The target is acetone carboxylase from Actinomycetes, possibly a single domain of it.

Target sequence: MSELQCSRAGCRSAASKQVVWRNPRIHSADREKIWLACDEHVEFLHDYLSDRDFPVTVRDGVPS

Starting minibinder sequence: GKPPPAIAAAEEKLWRILLKYLKKGELDEDDADKVEDEFMKEVQKIEDEVAKDPEIKKKVKKIMKKLLDKFIKLIIKIIKKKKKKKKN

Backbone model:
């Protein structure tokens, strides 16, 4: 549980969502990156990536 | 005019992150993912540090987007050199 921390700078909360994104300049379409997010910061992290024109979506839950 | 001290130091901080991974060996795609994540976390910290005035925060975000893009392009160049060597 505590291993899966929110990726927001300064946050130590347990993650509850996955911000799934990729940098198409580095990776092909079949490789995805995951930023873990708590409920408080999922929108921030999504918008952070979206503002930088990365393809990004949100999945509920964390990897088991 | 000159950028705020946090921005003036930001390029050095991003170089330190990149050099940390280069000293361990050549960057692969997994290393590039980690470097990219560290860059973005450092950029978040810098933006948070200057965030007291919304207008200053907006200007800093624009500058940091450009700086981040510069370093991402550099990562891409390094990885392309590694892929070229692997083909040989």
């Amino acid at each position: 549980m505590s291993e899966l921390q929110c990726s927001r700078a300064g946050c130590r909360s347990a993650a509850s969502k996955q911000v799934v994104w990729r940098n198409p300049r580095i990776h092909s379409a079949d490789r995805e990156k995951i930023w873990l997010a708590c409920d408080e910061h999922v929108e921030f992290l999504h918008d952070y990536l979206s503002d930088r024109d990365f393809p990004v979506t949100v999945r509920d839950g964390v990897p088991s | 005019g000159k950028p705020p001290p946090a921005i003036a130091a930001a390029e050095e901080k991003l170089w330190r992150i990149l050099l940390k991974y280069l000293k361990k060996g050549e960057l692969d795609e997994d290393d590039a993912d980690k470097v990219e994540d560290e860059f973005m976390k450092e950029v978040q910290k810098i933006e948070d540090e200057v965030a007291k005035d919304p207008e200053i925060k907006k200007k800093v975000k624009k500058i940091m987007k450009k700086l981040l893009d510069k370093f991402i392009k550099l990562i891409i160049k390094i990885i392309k050199k590694k892929k070229k060597k692997k083909k040989n």

All structures and outcomes here are computed predictions, not laboratory measurements.

## Round 1: E29M and D37E

Problem: What happens when the starting binder receives E29M and D37E, both in helix 2?

Solution: Predicted binding is about the same, so the starting design stays. Binder position 29 trades a salt bridge with target R31 for nonpolar contact with target I26. The longer E37 keeps the aspartate's salt bridge to target K33 and hydrogen bond to target W35, and also reaches target W21. The replacements may each be harmless, or they may offset one another.

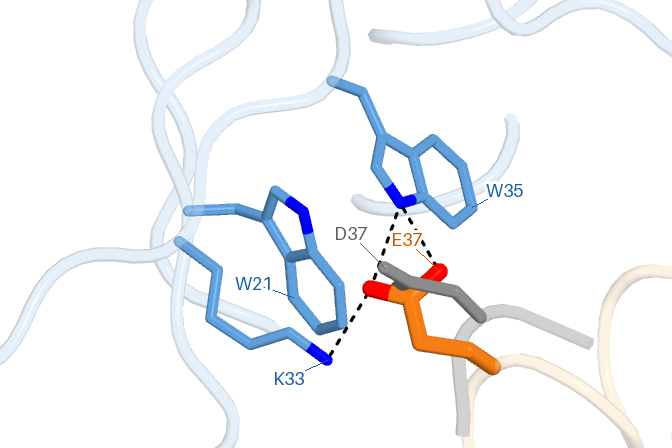
D37E with target W21, K33 and W35, showing the old side chain in gray, the new one in orange and target residues in blue. These views use one predicted model apiece and draw its polar contacts as dashes; only those that persist from model to model count as bonds in the text.

## Round 2: D48W

Problem: How does D48W, a large aromatic in place of an acid in helix 2, affect the binder?

Solution: It scores below the starting design and is dropped. Binder D48 forms a salt bridge with target R8. Tryptophan instead lies against target R8, A9 and F44 and hydrogen-bonds to the A9 backbone. Other contacts appear nearby, but binder E29 and D30 lose their salt bridges to target R31. The added surface apparently fails to repay the lost charge pairing.

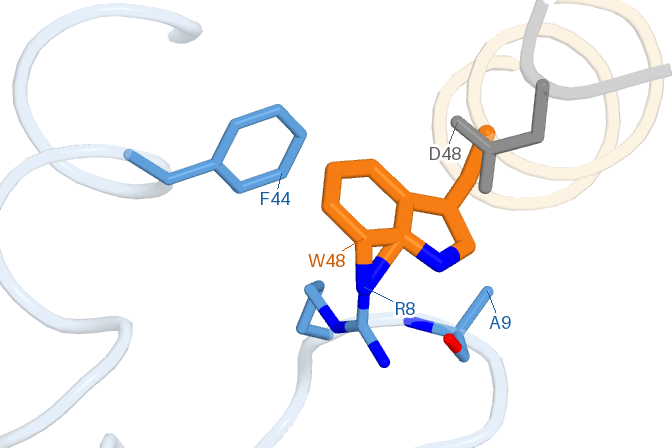
D48W beside target R8, A9 and F44.

## Round 3: E36L

Problem: What follows from E36L, which removes a charge from the binder's helix 2?

Solution: The predicted effect is neutral, and E36 stays. The glutamate touches target W21, hydrogen-bonds to target N23 and pairs with target K33, whereas leucine only grazes target N23 and I26. Those polar bonds seem dispensable here, perhaps because they barely repay the cost of taking a charge out of water.

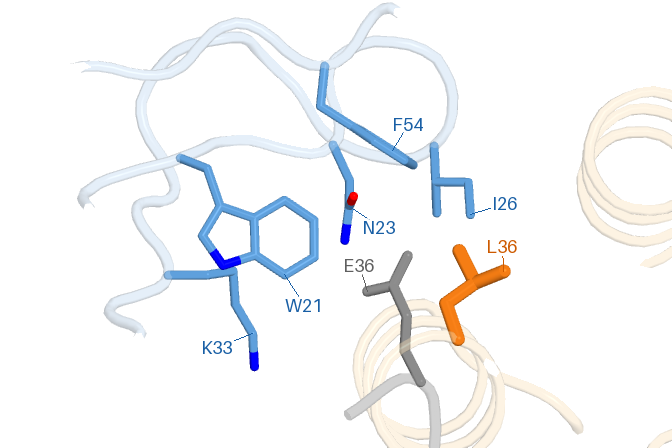
E36L among target W21, N23, I26, K33 and F54.

## Round 4: D33T

Problem: How does the binder fare with D33T in helix 2?

Solution: Predicted binding is weaker, and the replacement is rejected. Binder D33 forms a salt bridge with target R31, a hydrogen bond with target H27 and a backbone hydrogen bond with target K33. The threonine variant cannot be placed reliably on the target, so its contacts are unknown. A neutral, branched side chain probably suits this basic patch poorly.

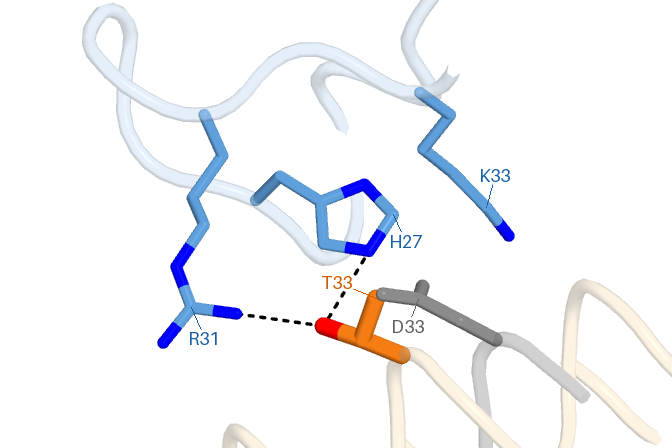
D33T with target H27, R31 and K33.

## Round 5: D30E

Problem: What does lengthening an acid in helix 2, through D30E, do to the binder?

Solution: It scores level with the starting design, which is retained. Binder D30 pairs with target R31, while E30 finds no lasting partner. Binder E29 also loses its bridge to that arginine, suggesting that neither pairing is essential.

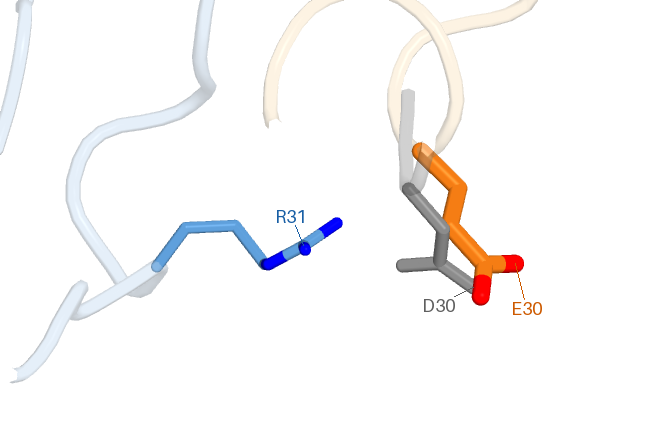
D30E near target R31.

## Round 6: M40H

Problem: What is the effect of M40H, in the middle of the binder's helix 2?

Solution: The predicted effect is positive, and this becomes the best design so far. Methionine sits among target W21, W35, Y48, L49 and F54, with a backbone hydrogen bond to Y48. Histidine gives up target L49, keeps the aromatic neighbors and hydrogen-bonds to target Y48 through its side chain. Binder K65 also gains a salt bridge to target D51. A compact ring with polar atoms plausibly suits this aromatic pocket.

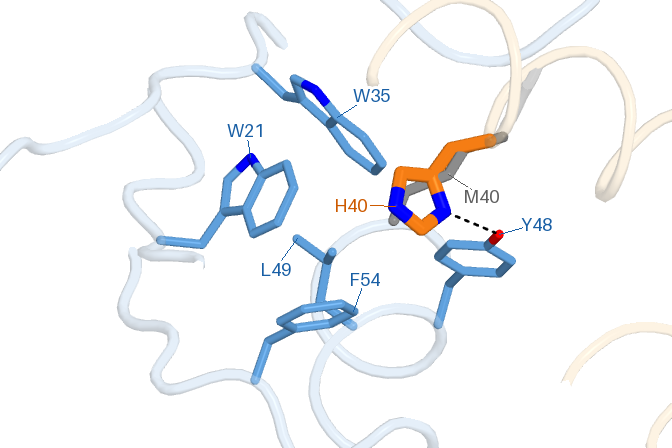
M40H among target W21, W35, Y48, L49 and F54.

## Round 7: K83R

Problem: With H40 carried forward, what does K83R in the binder's helix 3 do?

Solution: Predicted binding hardly moves, so K83 remains. Lysine has no stable contact with the target, and arginine merely brushes target S28. Keeping the same charge at the edge of the interface probably changes little.

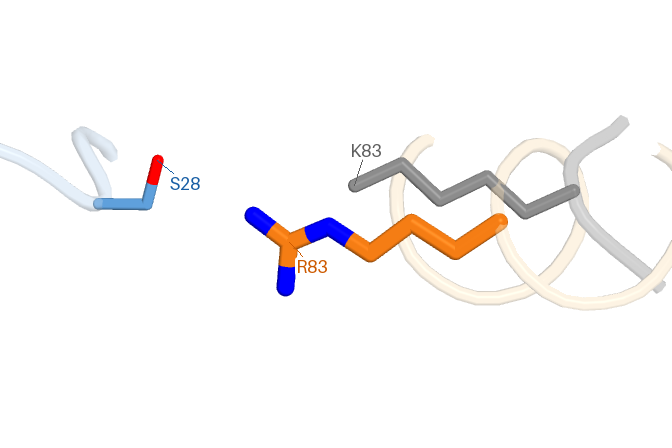
K83R near target S28.

## Round 8: Q44L

Problem: How does Q44L, which makes the binder's helix 2 more hydrophobic, compare with the best design so far?

Solution: It scores far below it and is discarded. Glutamine rests against target F44 and Y48 while hydrogen-bonding to the backbone of target A9. Leucine extends the nonpolar contact to target W35 and L45 but cannot form that bond, and binder D37 loses its hydrogen bond to target W35. The amide may hold the helix in position in a way that extra packing cannot.

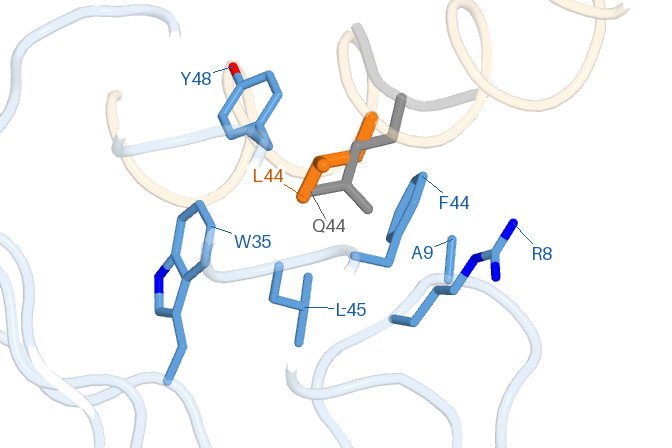
Q44L with target R8, A9, W35, F44, L45 and Y48.

## Round 9: I72M

Problem: What comes of I72M in the binder's helix 3?

Solution: There is no appreciable predicted effect, and the replacement is not kept. Isoleucine and methionine both lean on target I26, with small contact changes elsewhere. Either hydrophobic shape seems adequate.

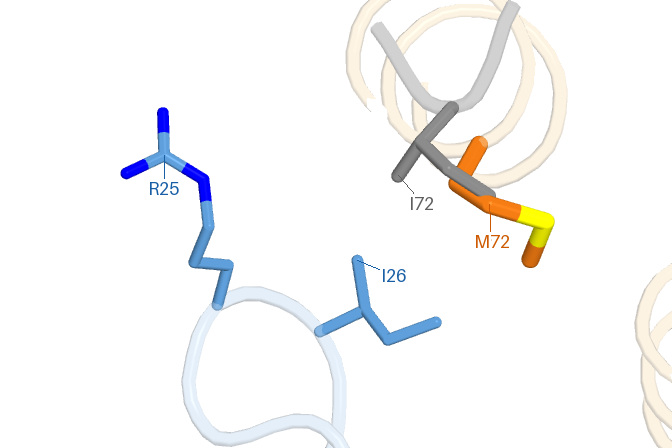
I72M beside target R25 and I26.

## Round 10: E36N and V43T

Problem: What happens when the binder's helix 2 takes E36N and V43T together?

Solution: Predicted binding is much weaker, and both are dropped. Binder N36 still meets target N23 and I26 but loses the glutamate's contact with target W21 and salt bridge to target K33. Binder T43 touches target Y48 as valine does, though it brings a hydroxyl to a nonpolar contact. Binder D30 and D33 also disengage from target R31 and K33, respectively. Neither replacement can be blamed alone, especially as E36L gives up the same salt bridge without penalty.

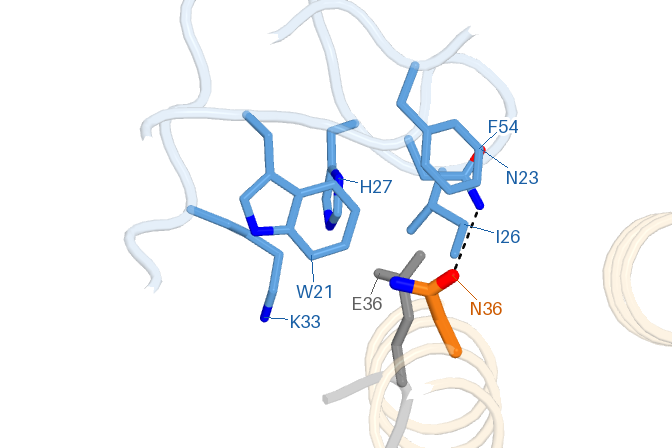
E36N with target W21, N23, I26 and K33.

## Round 11: I56V

Problem: How does the binder respond to I56V in helix 3?

Solution: It scores about the same as the best design so far, which stands. Neither side chain makes lasting contact with the target, which probably explains why trimming a carbon matters little.

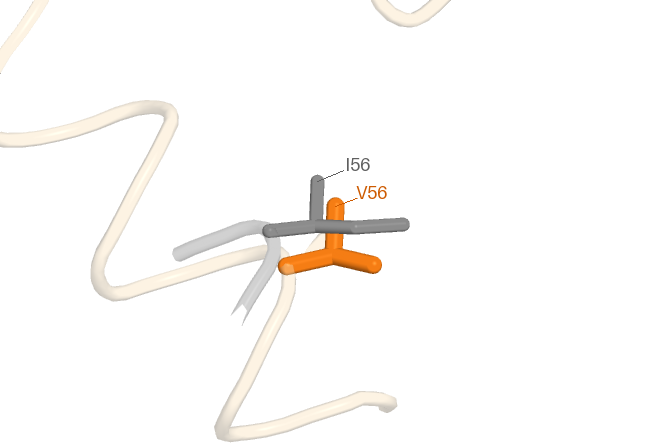
I56V, with no target residue close enough to draw.

## Round 12: E36Y

Problem: What does an aromatic replacement, E36Y, do in the binder's helix 2?

Solution: The predicted effect is negative, so glutamate stays. Tyrosine lies against target W21 and F54, giving up the polar bonds to target N23 and K33, while binder H40 loses touch with target F54. Since leucine is tolerated without those bonds, albeit before M40H, the likelier cause is a bulky ring disturbing the neighboring pocket.

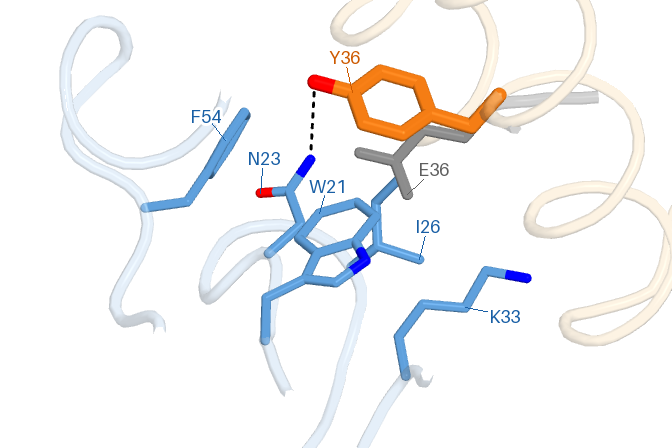
E36Y among target W21, N23, I26, K33 and F54.

## Round 13: E47D

Problem: What results from E47D, which shortens an acid in the binder's helix 2?

Solution: The variant scores below the best design so far and is set aside. Both acids form a salt bridge with target R52. However, binder Q44 loses its bond to the backbone of target A9, and binder K65 loses its hydrogen bond and salt bridge to target D51. The shorter acid may reach the arginine only at the expense of nearby contacts.

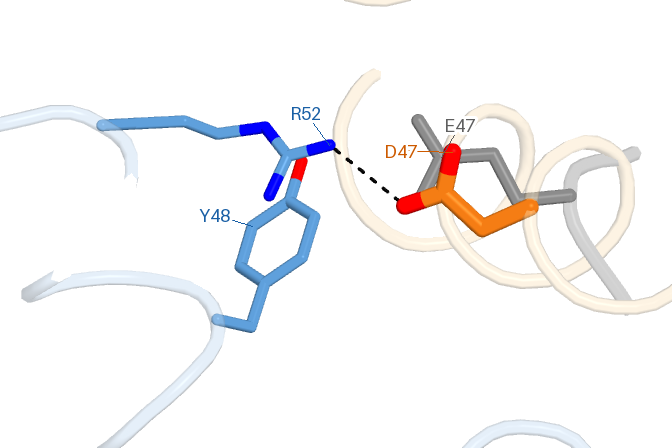
E47D beside target Y48 and R52.

## Round 14: E29M and E47Y

Problem: How do E29M and E47Y, far apart along the binder's helix 2, perform together?

Solution: Predicted binding is weaker, and neither is kept. Binder position 29 moves from faint contact with target H27 and R31 onto target I26. Binder Y47 rests on target Y48 and replaces the salt bridge to target R52 with a hydrogen bond, while binder K61 loses its bridge to target D51. E29M belongs to a neutral pair in round 1, so suspicion falls on E47Y, although it is not tested alone.

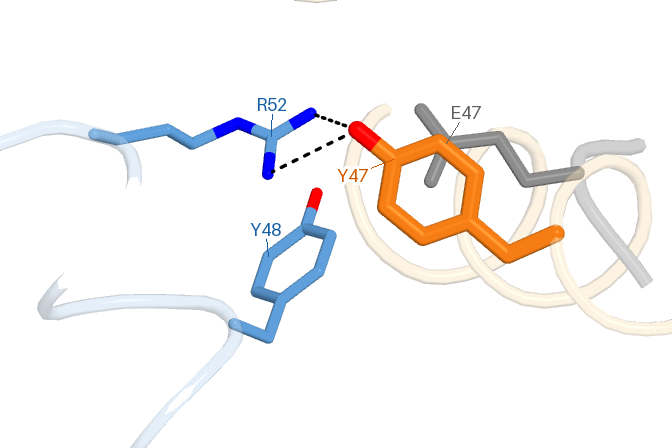
E47Y beside target Y48 and R52.

## Round 15: D30Q and H40F

Problem: What is the outcome of combining D30Q and H40F in the binder's helix 2?

Solution: The pair has a negative predicted effect and is rejected. Binder Q30 lacks the aspartate's salt bridge to target R31. Binder F40 keeps the histidine's aromatic neighbors but cannot hydrogen-bond to target Y48, which also loses contact with binder V43. Because D30E sheds the same bridge at no evident cost, the missing hydrogen bond is a plausible but unproven cause.

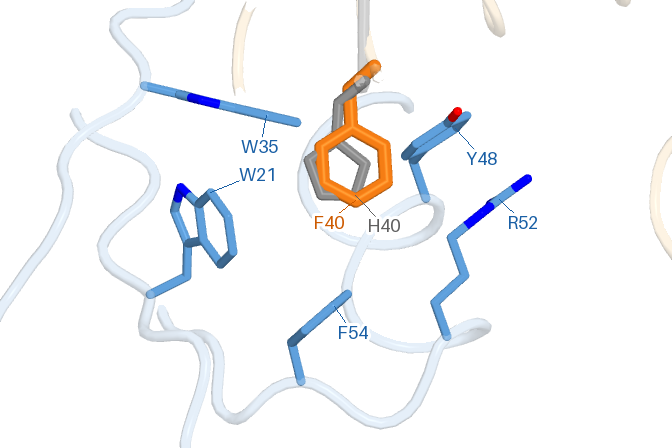
H40F among target W21, W35, Y48, R52 and F54.

## Round 16: K2P

Problem: What does K2P do in the loop at the binder's N-terminus?

Solution: It scores above the best design so far and takes its place. Neither lysine nor proline holds a contact with the target, and the only addition is distant, between binder E29 and target H27. Proline may stiffen the loop, but the contacts do not explain the result.

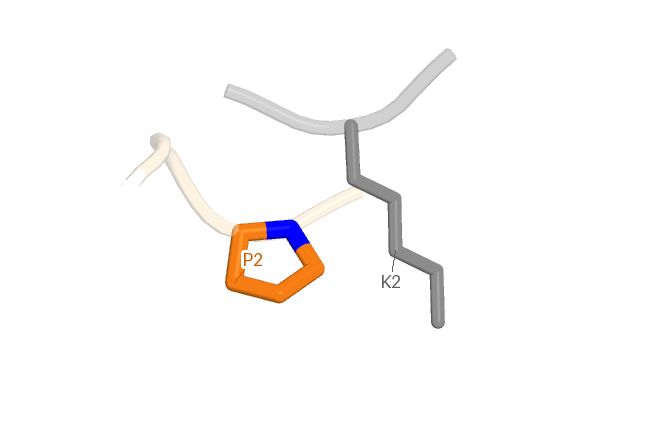
K2P, with the old binder laid onto the new pose and no target residue close enough to draw.

## Round 17: W15Y and L19D

Problem: With P2 and H40 in place, what follows from W15Y and L19D in the binder's helix 1?

Solution: Predicted binding is stronger, and both replacements are kept. Neither original residue steadily engages the target. Now binder Y15 lies against target R25 and F54, and binder D19 skims target R25 and I26. The pose shifts: binder G1 makes a backbone hydrogen bond to target D51, and binder P3 and E11 meet target R52. In exchange, binder E29 and D33 lose packing against target H27, and binder H40 leaves target W21. Drawing helix 1 into the interface may explain the gain, but the credit cannot be divided.

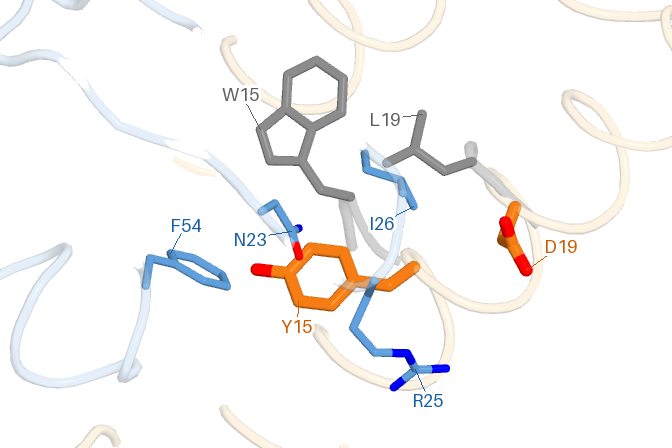
W15Y and L19D with target N23, R25, I26 and F54, the old binder laid onto the new pose.

## The resulting design

The best design overall comes from round 17. It carries K2P, W15Y, L19D and M40H, scores far above the start and has a confidently predicted interface.

Final sequence: GPPPPAIAAAEEKLYRILDKYLKKGELDEDDADKVEDEFHKEVQKIEDEVAKDPEIKKKVKKIMKKLLDKFIKLIIKIIKKKKKKKKN

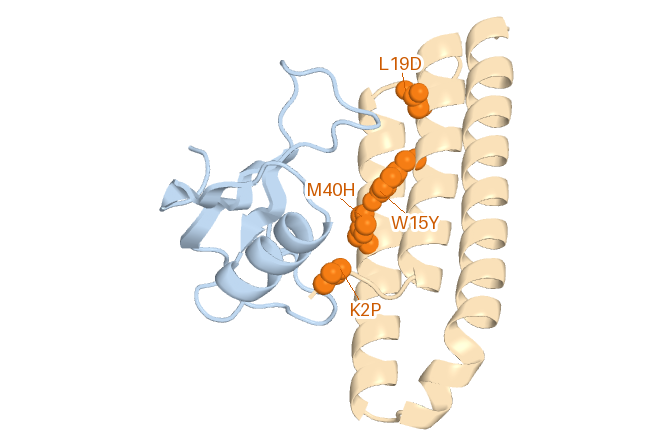
The whole final complex, with the target in pale blue, the binder in pale orange and side chains that differ from the start as orange spheres.

## What this target wants from a binder

The predictions favor an interface carried by helix 2, with central side chains that both pack and hydrogen-bond. Histidine at binder position 40 sits against target W35 and Y48 and bonds to the tyrosine. Glutamine at position 44 covers target F44 and Y48 while bonding to target R8 and the A9 backbone.

Around this center, they favor acids facing the target's basic residues: binder D33 at target R31, D37 (or possibly glutamate) at target K33, the full length of E47 at target R52, and D48 at target R8. They also favor proline at binder position 2 and the Y15 and D19 pair near target R25. Binder positions 30, 56, 72 and 83 accept conservative replacements without predicted gain, and position 36 tolerates leucine in the starting design.

The predictions argue against D33T, E36Y, E47D, D48W and especially Q44L in the binder. They also disfavor E29M with E47Y, D30Q with H40F and, strongly, E36N with V43T. Although the site is rich in aromatic residues, no trade of a polar side-chain bond for more hydrophobic contact improves predicted binding in these rounds.